# Editing a nanobody against a filamentous hemagglutinin domain

A tryptophan on a β-strand was the most distinctive residue of this site, lying among other hydrophobic side chains and several polar loop residues. The target was a filamentous hemagglutinin N-terminal domain-containing protein from Pseudomonadota, possibly just one domain of it, and the binder was a 125-residue nanobody.

Target sequence: ADRAILNWETFNIGRQTTVDFDQQSNWALLNRVNDPSARPSQIQGQIKADGTVMLVNRNGVVFSGSSQVDVRNLVAAAASISDSQFR

Starting nanobody: EVQLLESGGGLVQPGGSLRLSCAASGRGVSNYELGWFRQAPGKGREFVATIISSGRITYYGDSVKGRFTISRDNSKNTAYLQMNSLRAEDTAVYYCAAKKDLTDLDSAENLYDYWGQGTQVTVSS

This is the structural model for those sequences.
Amino acid sequence: ADRAILNWETFNIGRQTTVDFDQQSNWALLNRVNDPSARPSQIQGQIKADGTVMLVNRNGVVFSGSSQVDVRNLVAAAASISDSQFR
Amino acid sequence: EVQLLESGGGLVQPGGSLRLSCAASGRGVSNYELGWFRQAPGKGREFVATIISSGRITYYGDSVKGRFTISRDNSKNTAYLQMNSLRAEDTAVYYCAAKKDLTDLDSAENLYDYWGQGTQVTVSS
Repeated sequence: ADRAILNWETFNIGRQTTVDFDQQSNWALLNRVNDPSARPSQIQGQIKADGTVMLVNRNGVVFSGSSQVDVRNLVAAAASISDSQFR
Repeated sequence: EVQLLESGGGLVQPGGSLRLSCAASGRGVSNYELGWFRQAPGKGREFVATIISSGRITYYGDSVKGRFTISRDNSKNTAYLQMNSLRAEDTAVYYCAAKKDLTDLDSAENLYDYWGQGTQVTVSS
């Protein structure tokens, strides 16, 4: 689908991990994080996508010096977003 | 408990292709991320590829990116690893592994709760 939501307990990307989101260029994927331990997301590896990747964690998102981002559009926010706000 | 059964290993020439299968069964198996690791003689276990339960996200080890493709068929609870352009350094025992879905995108093997017994892939002329 051109718009999708994934609800994560934790969203961290390890230093040796390359993540490929399966997207067409006009698609958007919301990764909404509700960490039970209230931790920020730690992005140490590589992200690749042809479309829009949103990563929302009200506890924050931290990109380390080892991270690489190769996506058409990236949104990373320390916020909360509802299904209707995403639509 | 999740049980994993690999198949499809064998002997193949360099440049060749092979497709591995991992049949998963057990309670809640449809909610598990399925992945592949490999271990060459005298080396530690190396992350190869993984796919989340919905199929929307895959991730690969640097040494196999562009040559290997992971997929899954949720009607059969089976993950597949298509291995193309095989090289001698791809020779290893390949293990299927499972971890709880939507909890990190991390290749660390200690995050995977269930493991198969492995299938041998040998790339030799």

Numbering runs sequentially along each chain, not by an antibody scheme. All structures and effects came from computation, and none was measured by experiment.

In the starting model, the nanobody's CDR2 and adjoining framework paired their backbone with target T18, D20 and D22, while CDR3 ran along target W8 to G14. Each variant was compared with the parent sequence, the best design up to that point.

## R56D+L102V

Built from the parent sequence, the R56D+L102V variant was predicted to be a much weaker binder. In CDR2, R56 had rested against target A4 and paired its backbone with target D22. In CDR3, L102 had covered target W8 and paired with target E9. The variant could not be placed reliably. A negative charge near target D22 or a shorter side chain over the tryptophan could each have been responsible.

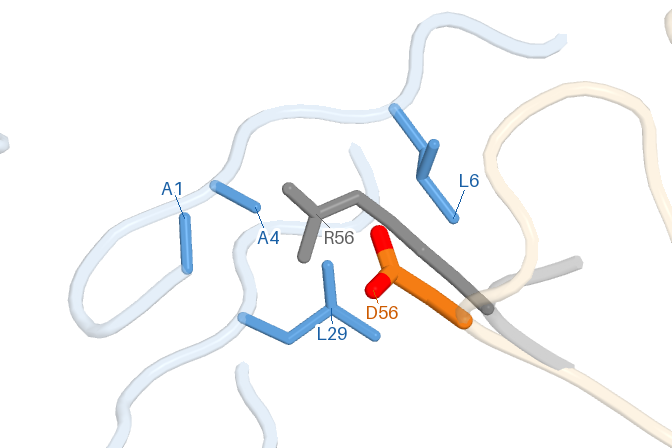
R56D near target A1, A4, L6 and L29, with the old side chain gray, the new one orange and target residues blue. Here and below, any dashes link polar atoms that lie close in one sampled model; the discussion ignores those that don't recur across predictions.

## L105H

L105H came out behind the parent sequence in predicted binding. This CDR3 leucine had nestled among target W8, F11, I13 and V19, with backbone hydrogen bonds to target N12 and G14. Histidine kept only glancing contacts, and neighboring binder D104 lost its bond to the target F11 backbone. A polar ring was probably a poor match for this hydrophobic patch.

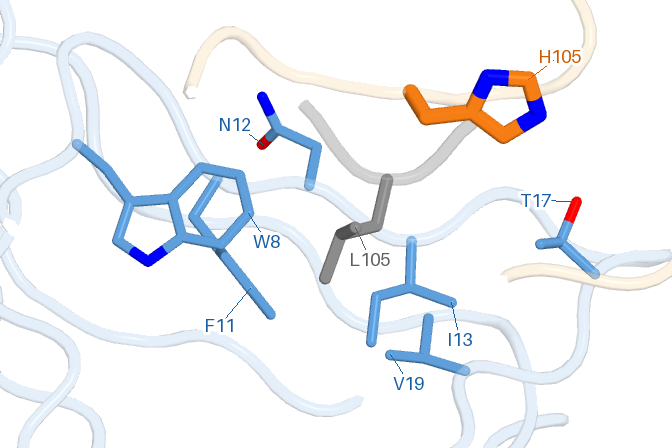
L105H with target W8, F11, N12, I13, T17 and V19.

## K100Y+T103S+D106Y

With K100Y+T103S+D106Y, the nanobody was expected to bind far worse. All three edits lay in CDR3, where K100 had formed a salt bridge with target E9, and T103 and D106 had only brushed the surface. No dependable binding mode emerged, so the loss could not be assigned to one edit.

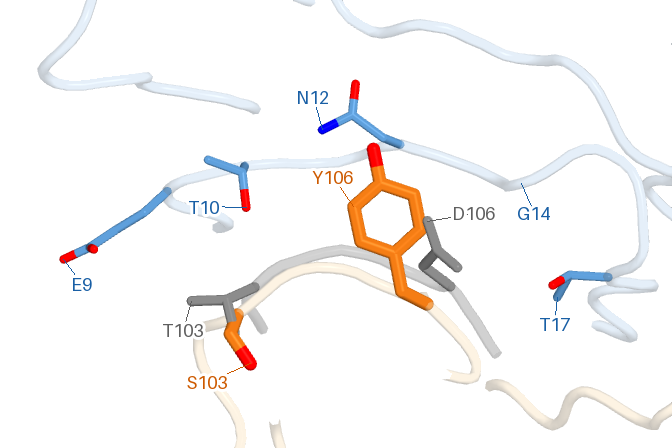
T103S and D106Y near target E9, T10, N12, G14 and T17.

## S54D+K100L

For variant S54D+K100L, predicted affinity decreased relative to the parent sequence. CDR2 position 54 grazed target L6 both before and after. Leucine at 100 could not replace the salt bridge to target E9, and binder D104 lost contacts with target T10 and F11. CDR3 may have loosened, although S54D could also have contributed.

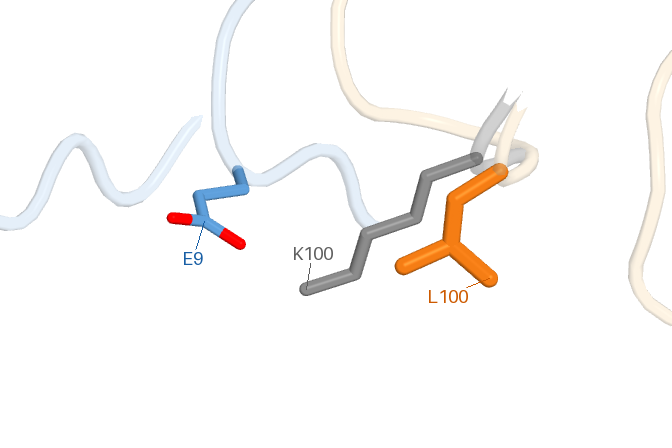
K100L beside target E9.

## S54D+R56F

Against the parent sequence, S54D+R56F was computed to be weaker. Binder F56 leaned on target L6 but gave up the arginine's contact with target A4 and its backbone bond to target D22. Binder D54 again hardly reached the target. The new hydrophobic contact apparently did not cover the combined cost of the edits.

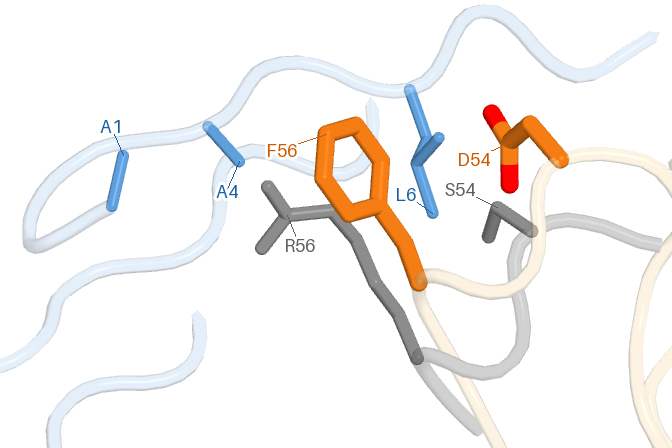
R56F and S54D near target A1, A4 and L6.

## I52T

The I52T variant, made from the parent sequence, was the weaker binder in the model. I52 in CDR2 had only skimmed target L6 and W8, and threonine made no lasting contact. Binder D104 also lost contacts with target T10 and F11. The isoleucine may therefore have supported neighboring binder residues in a way that a smaller, polar side chain could not.

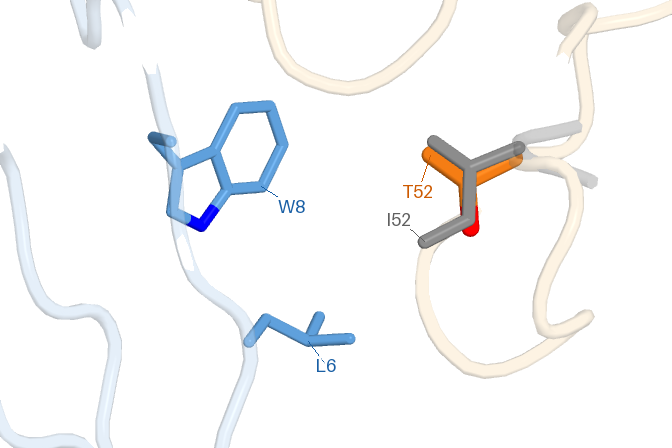
I52T near target L6 and W8.

## K100R+L105P+D106L

K100R+L105P+D106L was predicted to fall behind the parent sequence. The model found no trustworthy placement for it. Arginine preserved the charge at binder position 100, and D106 had contributed little contact. Proline at 105 was a plausible culprit, since it lacks both leucine's reach and a backbone NH for hydrogen bonding, but it was not tested alone.

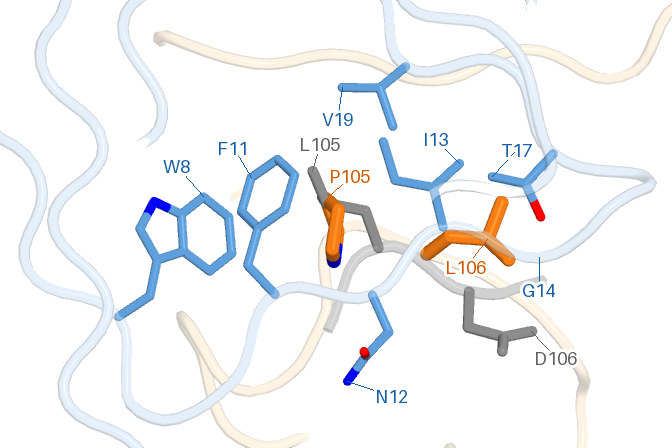
L105P and D106L with target W8, F11, N12, I13, G14, T17 and V19.

## T103I+L111V

With T103I+L111V, the nanobody was expected to bind better, and this variant became the parent sequence. Where binder T103 had lightly touched target W8 to T10, isoleucine lay against target E9, presumably along the nonpolar part of its side chain. CDR3 position 111 stayed clear of the target, though an indirect effect remained possible. The salt bridge from binder K100 disappeared, so it was evidently dispensable here.

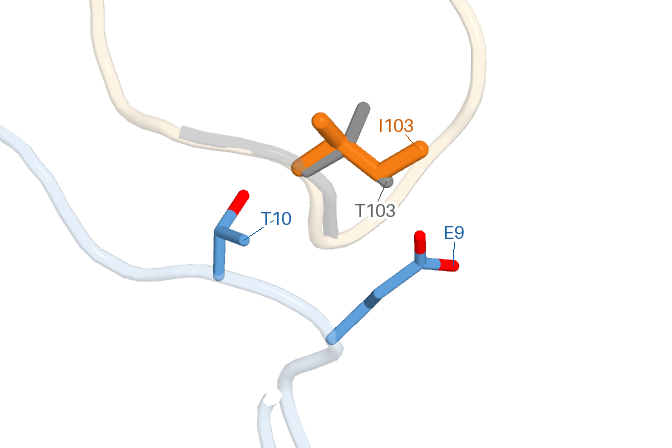
T103I beside target E9 and T10.

## Y59S+D106G+S107R

For variant Y59S+D106G+S107R, predicted affinity increased over the parent sequence, and all three edits were carried forward. In CDR2, serine gave up Y59's packing against target T17 and V19. In CDR3, G106 lost a faint contact, and R107 traded hydrogen bonds with target T17 for contact with target G14.

Binder R56 and L105 lost contacts with target A4 and N12, respectively. However, framework Y60 regained its backbone bond to target T18, and framework D62 formed one with target Q16. Removing bulk may have let the two backbones pair along a longer stretch.

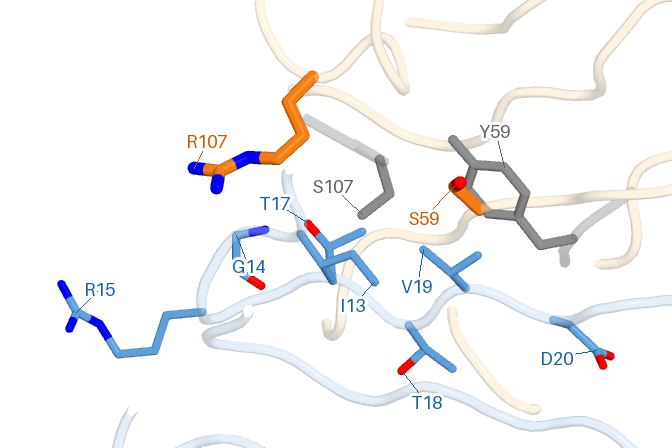
Y59S and S107R near target I13, G14, R15, T17, T18, V19 and D20.

## D104S+R107S

Compared with the parent sequence, D104S+R107S was computed to be stronger, and it became the new parent. Binder D104 had by now lost its early hydrogen bonds, and serine likewise only grazed target W8 and T10. Returning to serine at 107 exchanged packing on target G14 for a light touch on target T17. These contacts did not explain the gain.

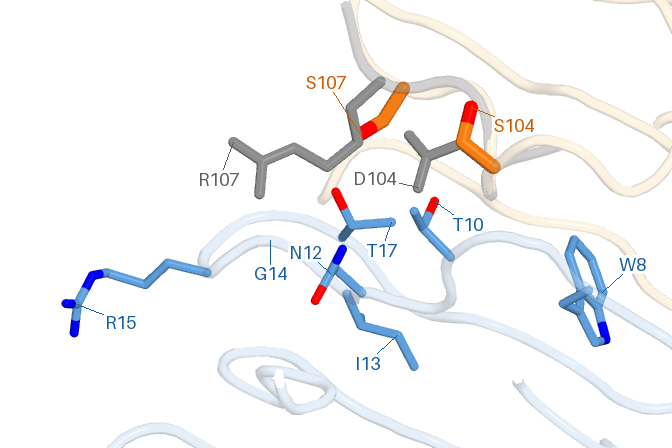
D104S and R107S near target W8, T10, N12, G14 and T17.

## G55L+R56Q+I103P

Derived from the parent sequence, the G55L+R56Q+I103P variant was predicted to be by far the weaker binder. It had no reliable placement. Binder G55 and R56 had sat beside target D22, while I103 had hydrogen-bonded through its backbone to target T10. Proline may have broken that pairing, or replacing the flexible glycine may have strained CDR2.

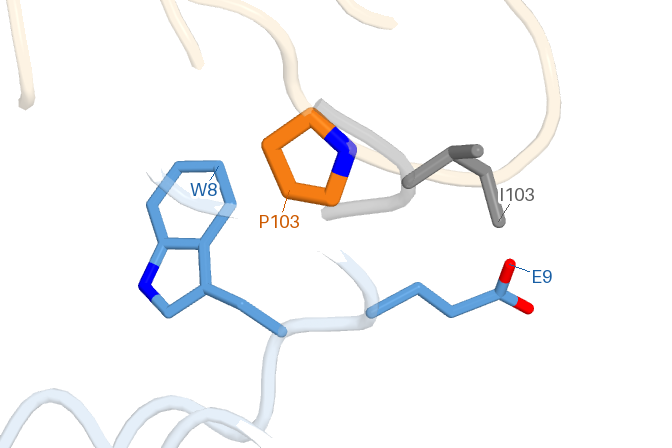
I103P near target W8 and E9, with the variant laid onto the earlier design's pose.

## I52T+T58I

I52T+T58I came out far behind the parent sequence in predicted binding. CDR2 position 58 kept its backbone bond to target D20, while T52 again lost touch with the target. New contacts appeared at binder positions 59, 103 and 105, but binder I57 came away from target L6 and L29, and L102 from target N7. That lost packing plausibly outweighed the gains.

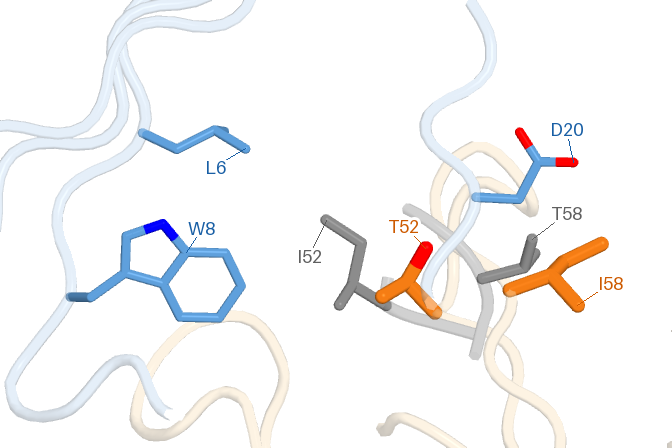
T58I and I52T with target L6, W8 and D20.

## R56K+I57D

With R56K+I57D, the nanobody was expected to bind much worse. No credible complex was found. Lysine kept the charge at 56, so suspicion fell mainly on CDR2's I57, which had sat among target L6, W8, F21 and L29. Burying a carboxylate among such side chains is usually costly.

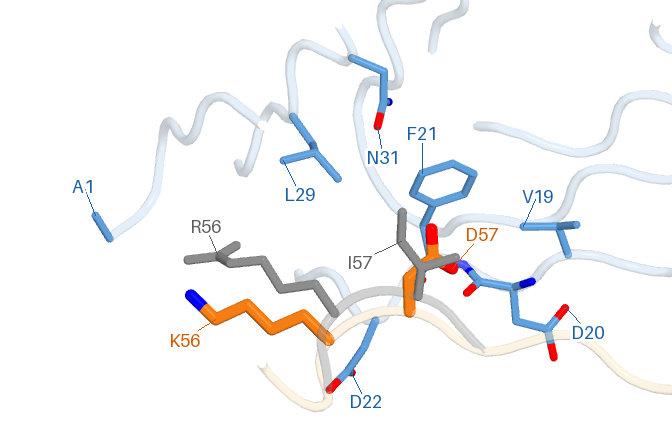
I57D and R56K near target V19, D20, F21, D22 and L29, with the variant laid onto the earlier design's pose.

## T58S

For variant T58S, predicted affinity increased relative to the parent sequence, and the edit was kept. Both residues made the same backbone hydrogen bond to target D20, so the contacts offered no explanation. Dropping threonine's methyl group may simply have eased the fit.

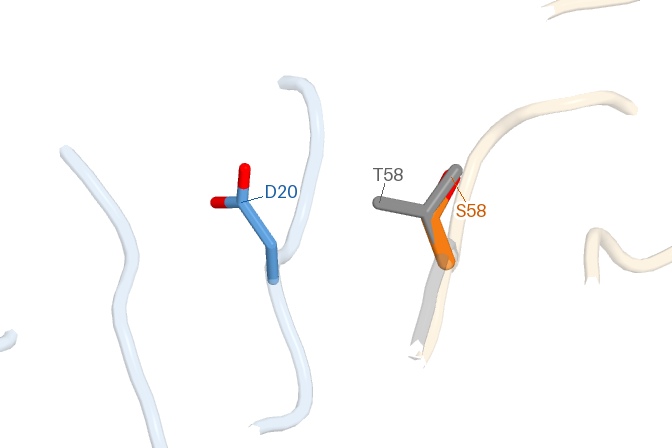
T58S beside target D20.

## S59H+L105Y

Against the parent sequence, S59H+L105Y was computed to be far weaker. Binder S59 had skimmed target T17 to V19, and L105 had fitted against target W8, F11 and I13. With rings at both positions, the model could not settle on a binding mode. Crowding at either site was a reasonable explanation.

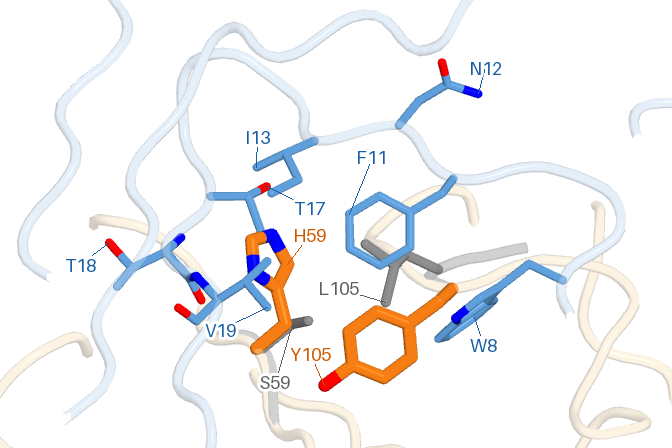
L105Y and S59H near target W8, F11, I13, T17, T18 and V19, with the variant laid onto the earlier design's pose.

## S58T+S59Y+I103T

The S58T+S59Y+I103T variant, which restored three starting residues, was predicted to be a much weaker binder than the parent sequence. Binder T58 added a hydrogen bond to the target D20 backbone, Y59 lay against target T17, and T103 kept the contacts with target E9 and T10. Binder I52 and L105 also gained packing. The contacts did not account for the loss, though it agreed with the earlier gains from the opposite edits.

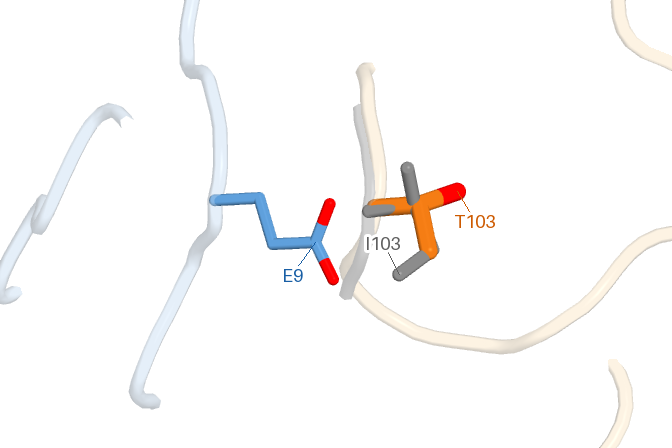
I103T beside target E9.

## S58F+S59E+I103L

S58F+S59E+I103L was predicted to finish well behind the parent sequence. Binder F58 rested on target D20 and D22, E59 hydrogen-bonded to target T17, and L103 preserved the isoleucine's contacts. The framework also gained contacts with target T17 and T18. Again, extra contacts accompanied a poorer prediction, perhaps because larger side chains at 58 and 59 disturbed the fit between the strands.

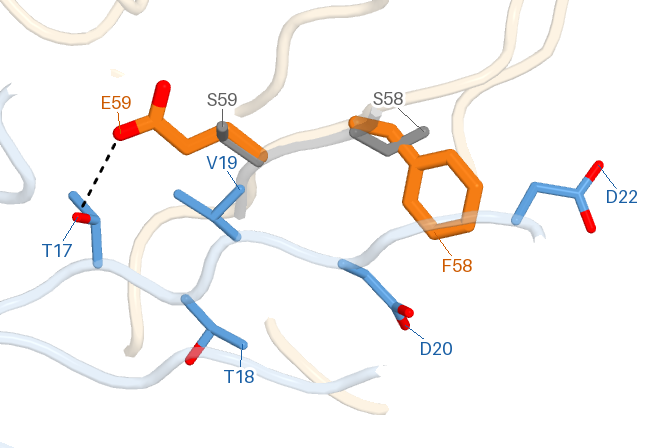
S58F and S59E with target T17, T18, V19, D20 and D22.

## G55L+S59K+L105F

With G55L+S59K+L105F, the nanobody was expected to bind far worse. It could not be positioned with any certainty. Binder G55 and S59 had made only light contact, while L105 had sat against target W8, F11 and I13. Phenylalanine kept that position hydrophobic, but all three edits added bulk, and any could have caused crowding.

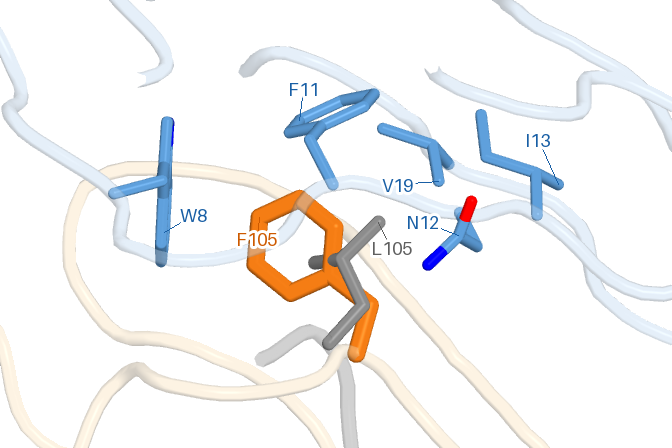
L105F with target W8, F11, N12, I13 and V19.

## I52T+S104E

For variant I52T+S104E, predicted affinity fell sharply relative to the parent sequence. Binder E104 grazed target W8 and T10 just as serine had, and T52 no longer reached target L6. Binder R56 lost a salt bridge with target D2, and L102 lost contact with target N7. I52T had been unfavorable alone, and a negative charge near target E9 may have added to the cost.

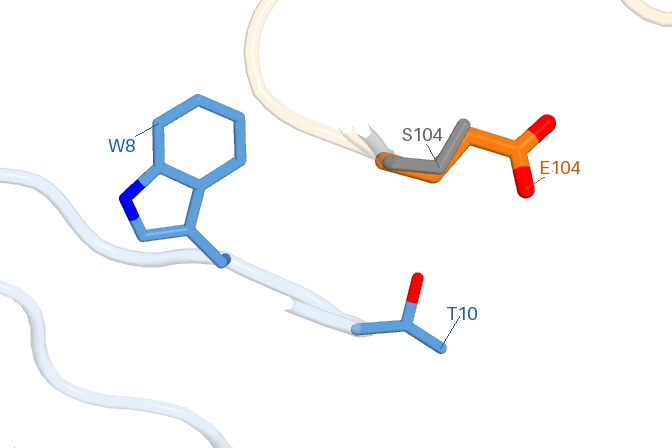
S104E near target W8 and T10.

## The resulting design

The best design was the T58S variant, which carried T58S+Y59S+T103I+D104S+D106G+L111V relative to the start. It was predicted to bind far better than the starting nanobody, and its interface was modelled with confidence.

Final nanobody: EVQLLESGGGLVQPGGSLRLSCAASGRGVSNYELGWFRQAPGKGREFVATIISSGRISSYGDSVKGRFTISRDNSKNTAYLQMNSLRAEDTAVYYCAAKKDLISLGSAENVYDYWGQGTQVTVSS

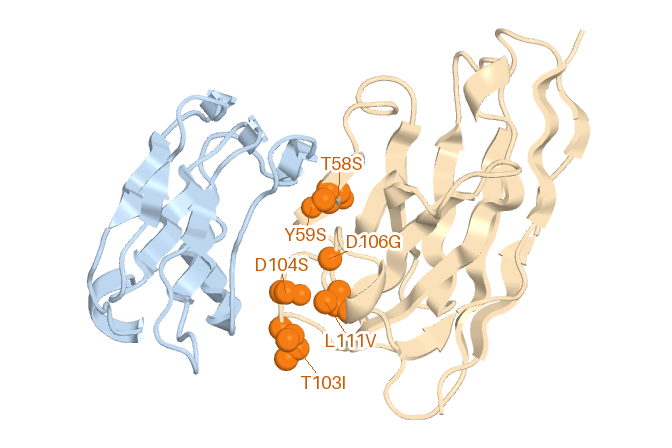
The whole final complex, with the target pale blue, the binder pale orange and side chains that differ from the start as orange spheres.

## What this target wants from a binder

The predictions favored aliphatic side chains around target W8. Binder I57 covered it together with target L6, F21 and L29. Binder L102 met it alongside target L6 and N7, and L105 alongside target F11 and I13. Isoleucine was also preferred at binder position 52, despite little direct contact.

Backbone pairing carried much of the rest. Binder R56, S58, Y60 and D62 paired with target D22, D20, T18 and Q16, while binder L102 and I103 paired with target E9 and T10. Binder R56 added a salt bridge to target D2, and K65 hydrogen-bonded to target T18 and Q46. Small residues were favored at binder positions 58, 59, 104 and 106, and isoleucine at 103, though only the gain at 58 was isolated.

The predictions argued most directly against histidine at binder position 105 and threonine at 52. Evidence from combined edits also discouraged replacing G55 or R56, putting a charge at 57, adding bulk at 58, 59 or 105, and placing proline at 103 or 105. Additional contacts were no guarantee of better predicted binding, and the favored design combined long backbone pairing with close hydrophobic packing around the tryptophan.